# Side-chain swaps in a minibinder against rhodanese-like domain-containing protein 17

Target, from Hibiscus syriacus: MGSLDKRSGSQVVSLDVVETKHLIQSGYVYIDVRTVEEYKKGHVEAEKILNIPYMFNTPEGRVKNPEFLKEVSSFCKENDPLILGCQSGVRSLHATADLLKSGFKNVTNMGGGYLAWTEKGFPINL

Starting binder, 91 residues: QEIERFARRSLNRIKRLVIRLLRAHGGSEEMIRMVENATLRNMSDVMEKAMREMKDDPEFQREMRKIEVLFEEFNMRMMEMREAEAAKAAQ

Predicted complex (target, then binder):
């Protein structure tokens, strides 16, 4: 299905870490959707950053945060320029799709995630 | 049952890939044992430690990123399976 015509409603734009670094520096809000545990070990350096987990770790595996959309909405408005990132870009891809479906209009996925960011030697915080 | 079996098979596949990569790139036996003993809960932490041990090996980094993508995809699949089971039970 994916990209057959002009738009499927959940089509996500992914940009590489070089492109997303420029957007972060221009004032986009970076939302780290990794777990709190992952975030505390190191995260993207950004003036506007939030950590809102898309999934939680449990002994049975990862489970969806049922409050994800509500939490994002509590900090961000529909037209705010948002970039989502996770460890590899997979969780944030799905999170971006969910936000677009819920009415957010300016949401982009950071492709390659935190792993690609650190491989490039881009700045991080603890 | 089905979700647990999928999770076990998927985790074992990830472990085999990471161990093979570590051996090919000179990873320590300690790191290999950590991967062998990894659980679904801590697998990401273990993979991160492997990447730190091998931080000066760009090919290892690139291959581990591919394995991380695979692991995250199976986590999403598990979530989907759980949601499908929950929806079915609510009928």
């Amino acid at each position: 299905m994916g990209s057959l015509d002009k738009r499927s409603g959940s089509q996500v734009v992914s940009l590489d870490v070089v492109e997303t670094k420029h957007l972060i520096q221009s004032g986009y809000v970076y939302i780290d959707v990794r777990t709190v545990e992952e975030y505390k070990k190191g995260h993207v350096e950004a003036e506007k950053i939030l950590n809102i987990p898309y999934m939680f770790n449990t002994p049975e595996g990862r489970v969806k945060n049922p409050e994800f959309l509500k939490e994002v909405s509590s900090f961000c408005k529909e037209n705010d320029p948002l970039i989502l990132g996770c460890q590899s870009g997979v969780r944030s891809l799905h999170a971006t799709a969910d936000l677009l479906k819920s009415g957010f209009k300016n949401v982009t996925n950071m492709g390659g995630g935190y792993l690609a960011w650190t491989e490039k030697g881009f700045p991080i915080n603890l | 049952q089905e979700i647990e079996r999928f999770a076990r098979r998927s985790l074992n596949r990830i472990k085999r890939l990471v161990i093979r990569l570590l051996r090919a790139h000179g990873g320590s036996e300690e790191m290999i044992r950590m991967v062998e003993n990894a659980t679904l809960r801590n697998m990401s932490d273990v993979m991160e430690k492997a990447m730190r041990e091998m931080k000066d090996d760009p090919e290892f980094q690139r291959e581990m990123r591919k394995i991380e993508v695979l692991f995250e995809e199976f986590n999403m699949r598990m979530m989907e399976m759980r949601e499908a089971e929950a929806a079915k039970a609510a009928q």

The binder's third and fourth helices face the site. This includes a target segment running from M55 to K64, a patch around S88, V90, R91 and H94, and helical residues K41, L115 and E119. All structures and outcomes here come from computation, not measurement.

Each mutant is made from and compared with the reference, the best design so far, which is initially the starting binder. Swaps always name binder residues.

## L40T and D45Y

Binder L40 rests on target G61, and D45 forms a salt bridge with target K41. Benchmarked against the reference, this mutant ranks far lower for predicted binding.

T40 has no steady contact and Y45 only grazes K41. The binder also loses E48's salt bridge to K41 and R41's backbone hydrogen bond to target N57. Helix 3 may be loosening, but neither swap can be singled out.

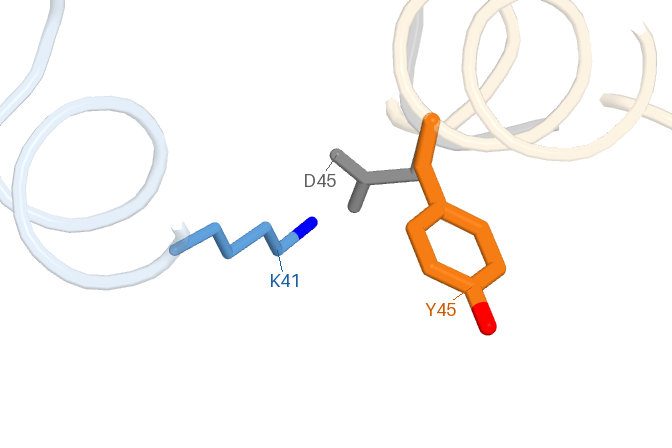
D45Y beside target K41, with the old side chain gray, the new one orange and target residues blue. In every panel, a dashed line is a polar contact in that particular model; the discussion ignores those that don't recur across predictions.

## R41E and E72L

Binder R41 makes a backbone hydrogen bond to target N57 and lies against T58 and P59. E72 forms salt bridges with target R62 and R91 and touches V90. In the predictions, this mutant looks like a big step backward.

No reliable bound arrangement emerges. Leaving the target's arginines without their acidic partner is a plausible cause, though the charge reversal at 41 could contribute.

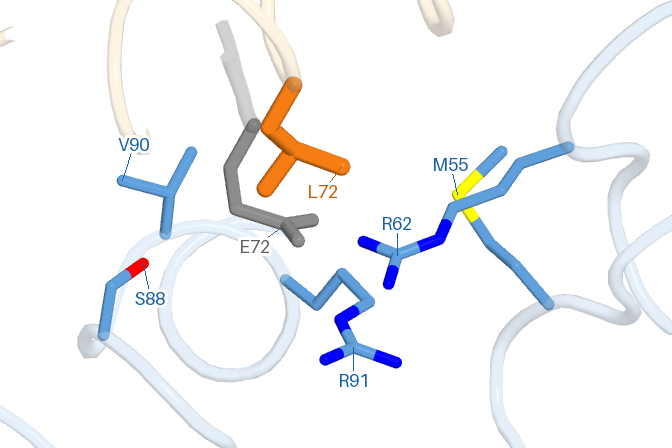
E72L with target M55, R62, S88, V90 and R91.

## E72F

Here the glutamate between target R62 and R91 changes alone. Bearing E72F, the binder is predicted to bind much less strongly.

Its placement is again uncertain. Phenylalanine could in principle cover V90, but it is bulky and offers the arginines no countercharge.

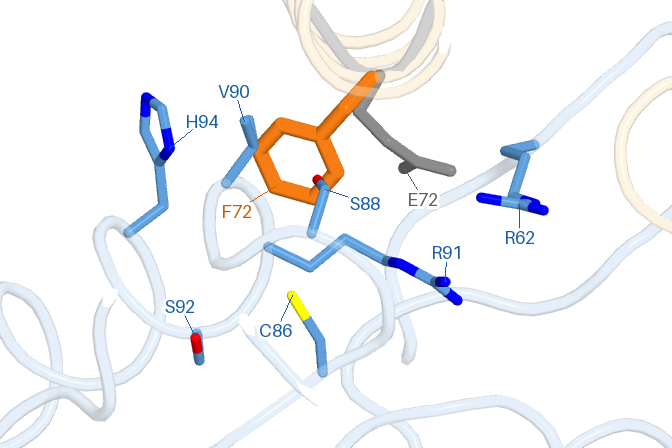
E72F laid onto the reference pose, with target R62, S88, V90, R91 and H94.

## M51Q and E83R

Binder M51 sits against target L115, while E83 only brushes target K64. Against the reference, the mutant ranks lower for predicted binding.

Q51 hardly reaches L115, and R83 puts a positive charge near K64. Repulsion, reduced packing or both could account for the drop.

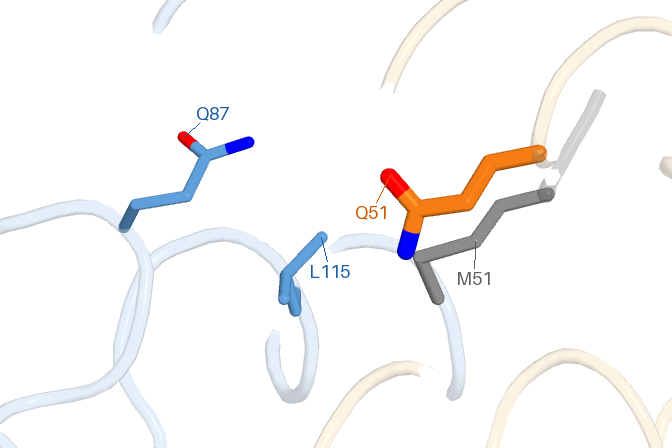
M51Q with target Q87 and L115.

## E73D

Binder E73 leans on target V90. The modelled E73D mutant looks like a wash, so the reference stays.

The shorter aspartate makes only glancing contact with target R7 and V90, suggesting that this packing contributes little.

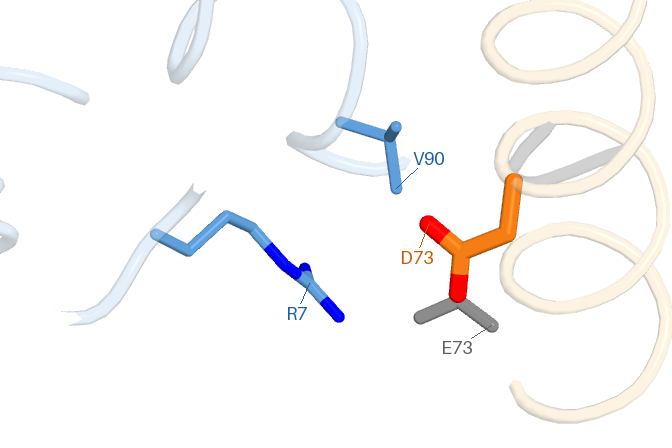
E73D with target R7 and V90.

## E68W and E72Q

Binder E68 touches target L115, and E72 pairs with R62 and R91. With these swaps, predicted binding is much weaker.

W68 lies against Q87 and L115. Binder E48 gains a hydrogen bond to Q87 but comes close to the like charge of target E38. Q72 keeps the V90 contact without the salt bridges. Since glutamine is nearly glutamate's shape, the missing charge is the likely problem, although W68 may share responsibility.

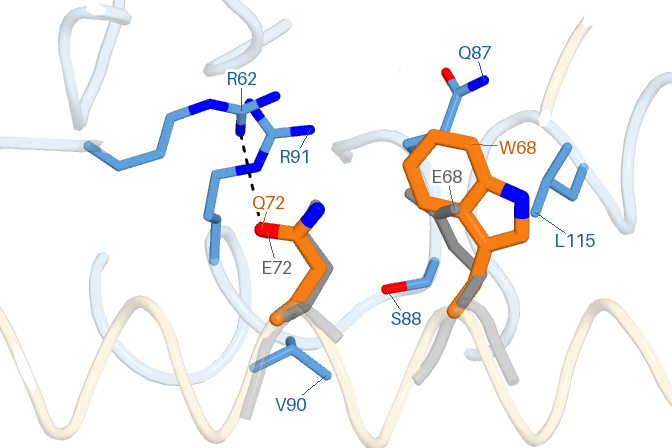
E72Q and E68W with target R62, Q87, S88, V90, R91 and L115.

## E72K

This swap reverses the charge facing target R62 and R91. Benchmarked against the reference, the mutant ranks far lower for computed binding.

The binder has no dependable placement. Lysine presumably repels the arginines that glutamate attracts.

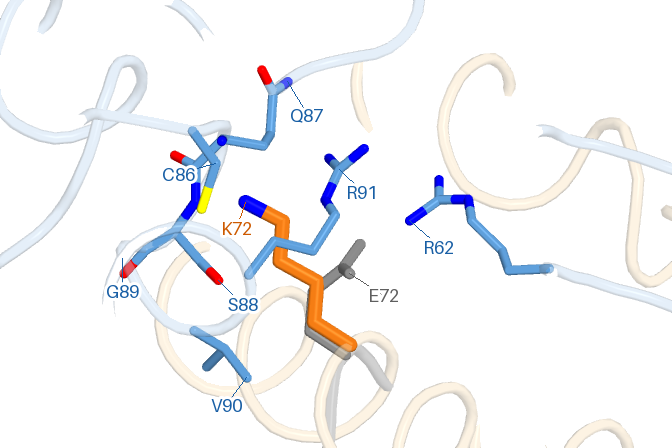
E72K laid onto the reference pose, with target R62, Q87, S88, V90 and R91.

## R65M and M76L

Binder R65 lies on target L115 and forms a salt bridge with E119, while M76 contacts target M55 and H94. The predicted result is about even, and neither swap is kept.

M65 gives up the salt bridge but covers L115 and A116. L76 retains M55 and H94 and adds V90, and binder E83 now pairs with target K64. Nonpolar side chains seem adequate at both positions, though gains and losses could be cancelling.

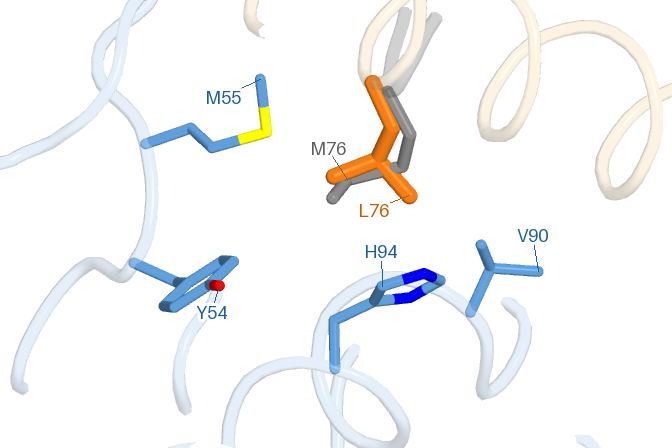
M76L with target Y54, M55, V90 and H94.

## D45R and R65M

Binder D45 and R65 form salt bridges with target K41 and E119, respectively. Bearing both swaps, the binder is expected to bind with about unchanged strength, so the reference stands.

R45 scarcely meets K41, and M65 packs against L115, A116 and E119. Binder L40 picks up target E60, while R41 loses its hydrogen bond to N57. These salt bridges appear dispensable, so losing D45's is unlikely to explain the L40T and D45Y result by itself.

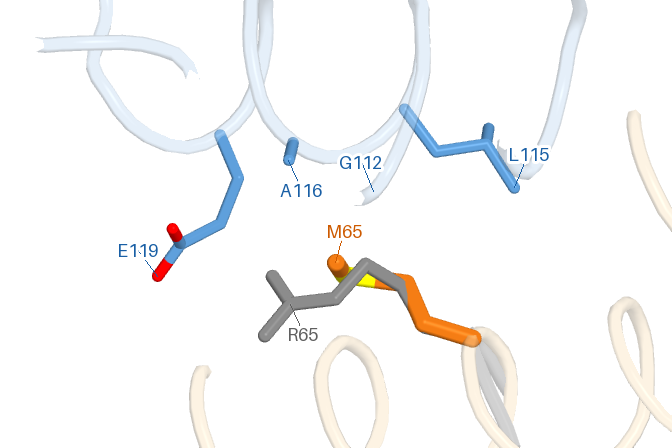
R65M with target G112, L115, A116 and E119.

## R65K

This swap keeps a positive charge where R65 meets target L115 and E119. The mutant ranks about level with the reference for predicted binding and is not adopted.

K65 preserves the packing and the salt bridge, and binder E83 pairs with target K64. Arginine, lysine and methionine all have long nonpolar stretches to lay over L115, which may be what this position needs.

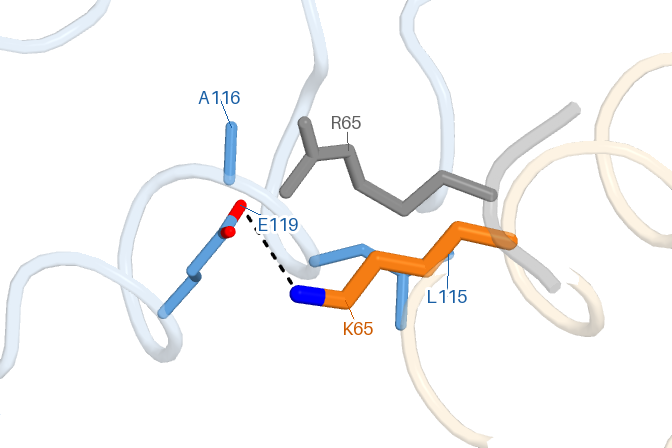
R65K with target L115, A116 and E119.

## M51R and M79W

Binder M51 contacts target L115, and M79 rests on target M55 and K64. In the predictions, this mutant looks like an improvement, and it becomes the reference.

R51 still lies on L115, while W79 reaches V63 as well as M55 and K64. Binder R41 loses its hydrogen bond to N57. The broad indole ring plausibly covers more of the target's strands, though the swaps are not tested separately.

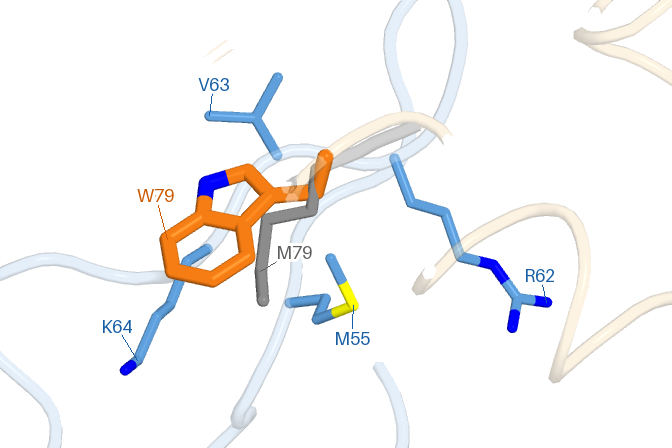
M79W with target M55, R62, V63 and K64.

## E48D and R51S

Binder E48 pairs with target K41, and the newly introduced R51 touches L115. With both shortened, predicted binding strength is about the same, and the reference is retained.

D48 only skims K41 and Q87, S51 has no lasting contact, and binder E72 gains packing against R91. Position 51 seems to matter little, which points toward W79 as the source of the preceding gain and R83 as the trouble in the M51Q and E83R mutant.

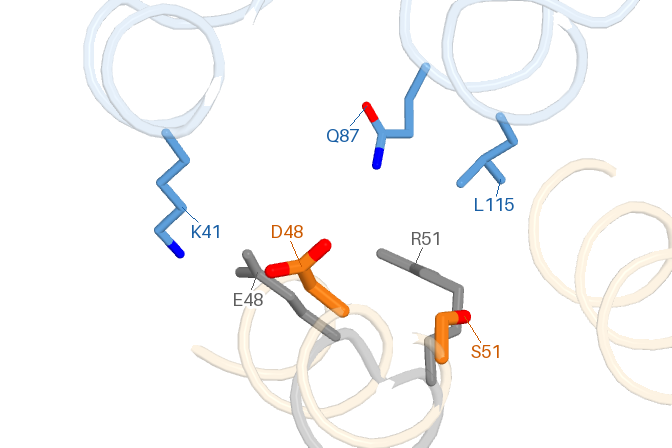
E48D and R51S with target K41, Q87 and L115.

## N75Q

Binder N75 sits against target R62. Benchmarked against the reference, N75Q ranks higher for predicted binding and is carried forward.

Q75 contacts the same residue, so the contacts do not explain the gain. The extra methylene may let the amide settle more comfortably.

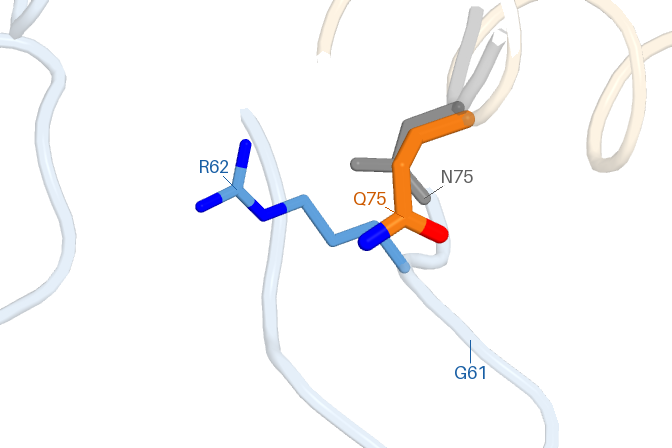
N75Q with target G61 and R62.

## E48R and E72K

Binder E48 pairs with target K41, and E72 with R62 and R91. This double charge reversal looks like a major setback for modelled binding.

No trustworthy complex emerges. E72K alone has that effect in the starting binder, so little can be learned about R48.

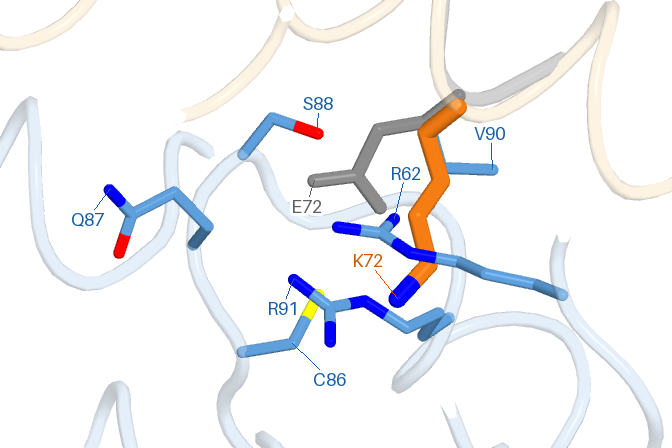
E72K laid onto the reference pose, with target R62, Q87, S88, V90 and R91.

## L40A

In the current reference, binder L40 only brushes target E60 and G61. Bearing L40A, the binder is predicted to bind about as strongly, and leucine stays.

A40 makes no steady contact, so the leucine appears to add little in this design.

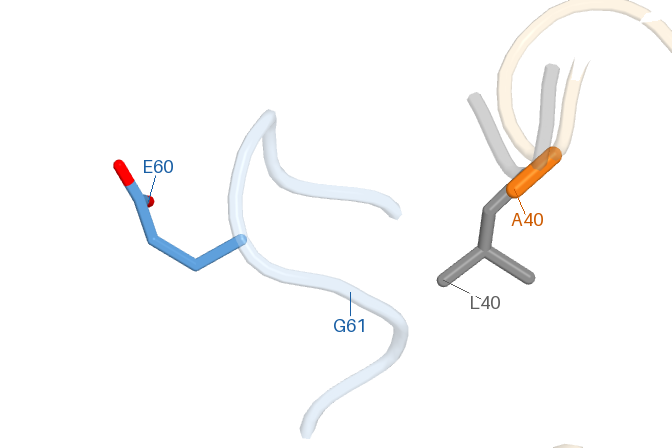
L40A with target E60 and G61.

## E72R and E80R

Binder E72 bridges target R62 and R91, whereas E80 has no stable target contact. The mutant ranks far below the reference for predicted binding.

Its bound position is unresolved. An arginine among the target's arginines probably fares as lysine does, although R80's share is unknown.

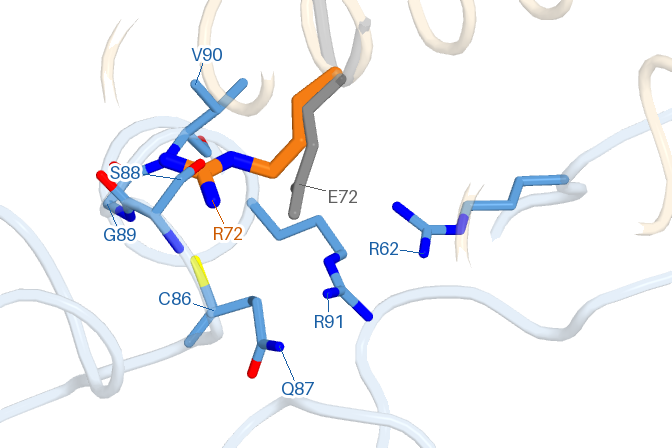
E72R laid onto the reference pose, with target R62, Q87, S88, V90 and R91.

## Q1S

Q1, in the binder's N-terminal loop, makes no consistent contact with the target. Computed binding is essentially unchanged, and the swap is not kept.

Serine makes no steady contact either, which likely explains the indifference.

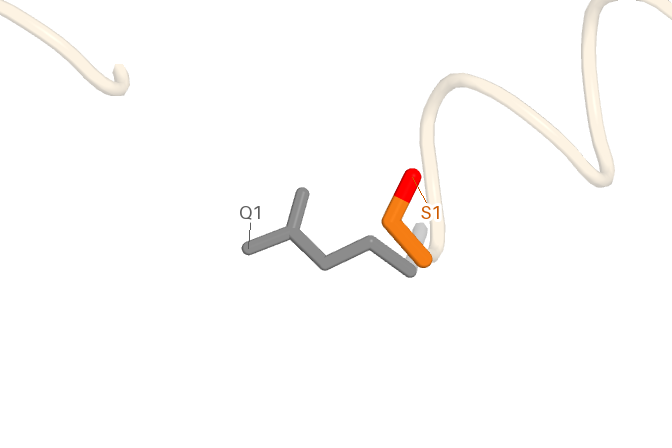
Q1S, with no target residue close enough to be drawn.

## R41F and E72D

Binder R41 now rests only on target P59, while E72 pairs with R62 and R91 and touches V90. With these swaps, the binder is predicted to bind more strongly, and the mutant becomes the reference.

F41 lies along N57, T58 and P59 and restores the backbone hydrogen bond to N57. D72 gives up the R91 salt bridge, keeps R62 and V90, and adds a hydrogen bond to S88. Binder L40 gains packing on E60, while E68 loses it on S88 and V69 on V90.

Aspartate is the only replacement tried at 72 that keeps the negative charge, and the only one not accompanied by a large drop. The phenyl ring may also suit the proline-containing loop, but the credit cannot be divided.

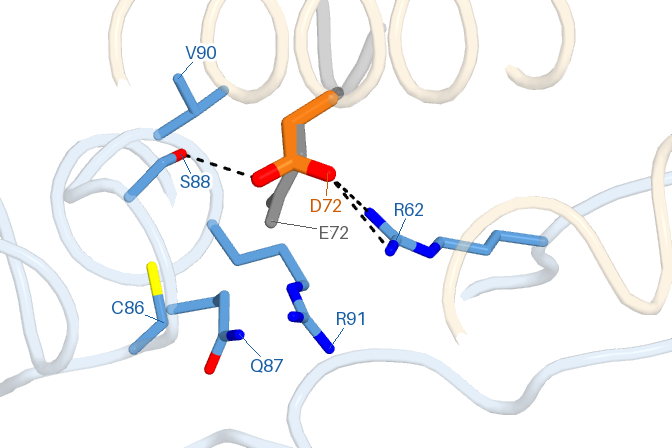
E72D with target R62, C86, Q87, S88, V90 and R91.

## The resulting design

The best design overall carries R41F, M51R, E72D, N75Q and M79W: QEIERFARRSLNRIKRLVIRLLRAHGGSEEMIRMVENATLFNMSDVMEKARREMKDDPEFQREMRKIEVLFDEFQMRMWEMREAEAAKAAQ

It ranks far above the starting binder for predicted binding, and its interface is modelled with confidence. In this complex, binder Q75 also hydrogen bonds to the backbone of target R62.

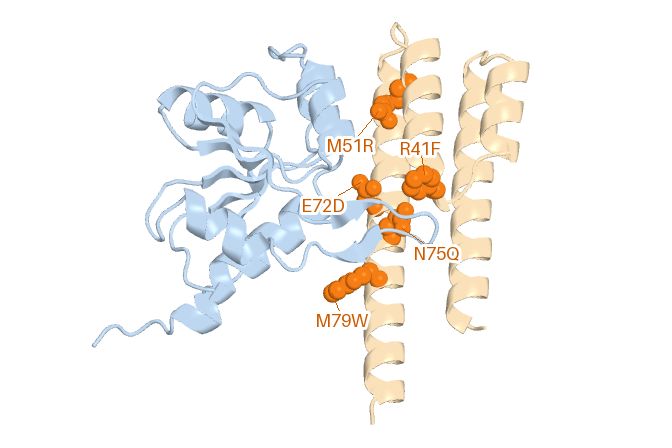
The whole final complex, with the target pale blue, the binder pale orange and side chains that differ from the start as orange spheres.

## What this target wants from a binder

Above all, the predictions favor an acidic side chain at binder position 72, next to target R62 and R91. Glutamate and aspartate both serve, whereas every mutant with an uncharged or positive residue there fares much worse.

Around that anchor, they favor glutamine at 75 against R62. On evidence from paired swaps, they also favor tryptophan at 79 over M55, V63 and K64, and phenylalanine at 41 along N57 to P59. Methionine or leucine suits 76, near M55 and H94, and a long side chain suits 65, over L115. Binder S44 and R82 hydrogen bond to R62 and the E60 backbone, respectively, but are untested.

Positions 40, 45, 48, 51 and 73 each tolerate at least one swap, and the salt bridges to target K41 and E119 look optional. Besides removing the charge at 72, the predictions argue against combining T40 with Y45 and, more tentatively, against a positive charge at 83 beside target K64.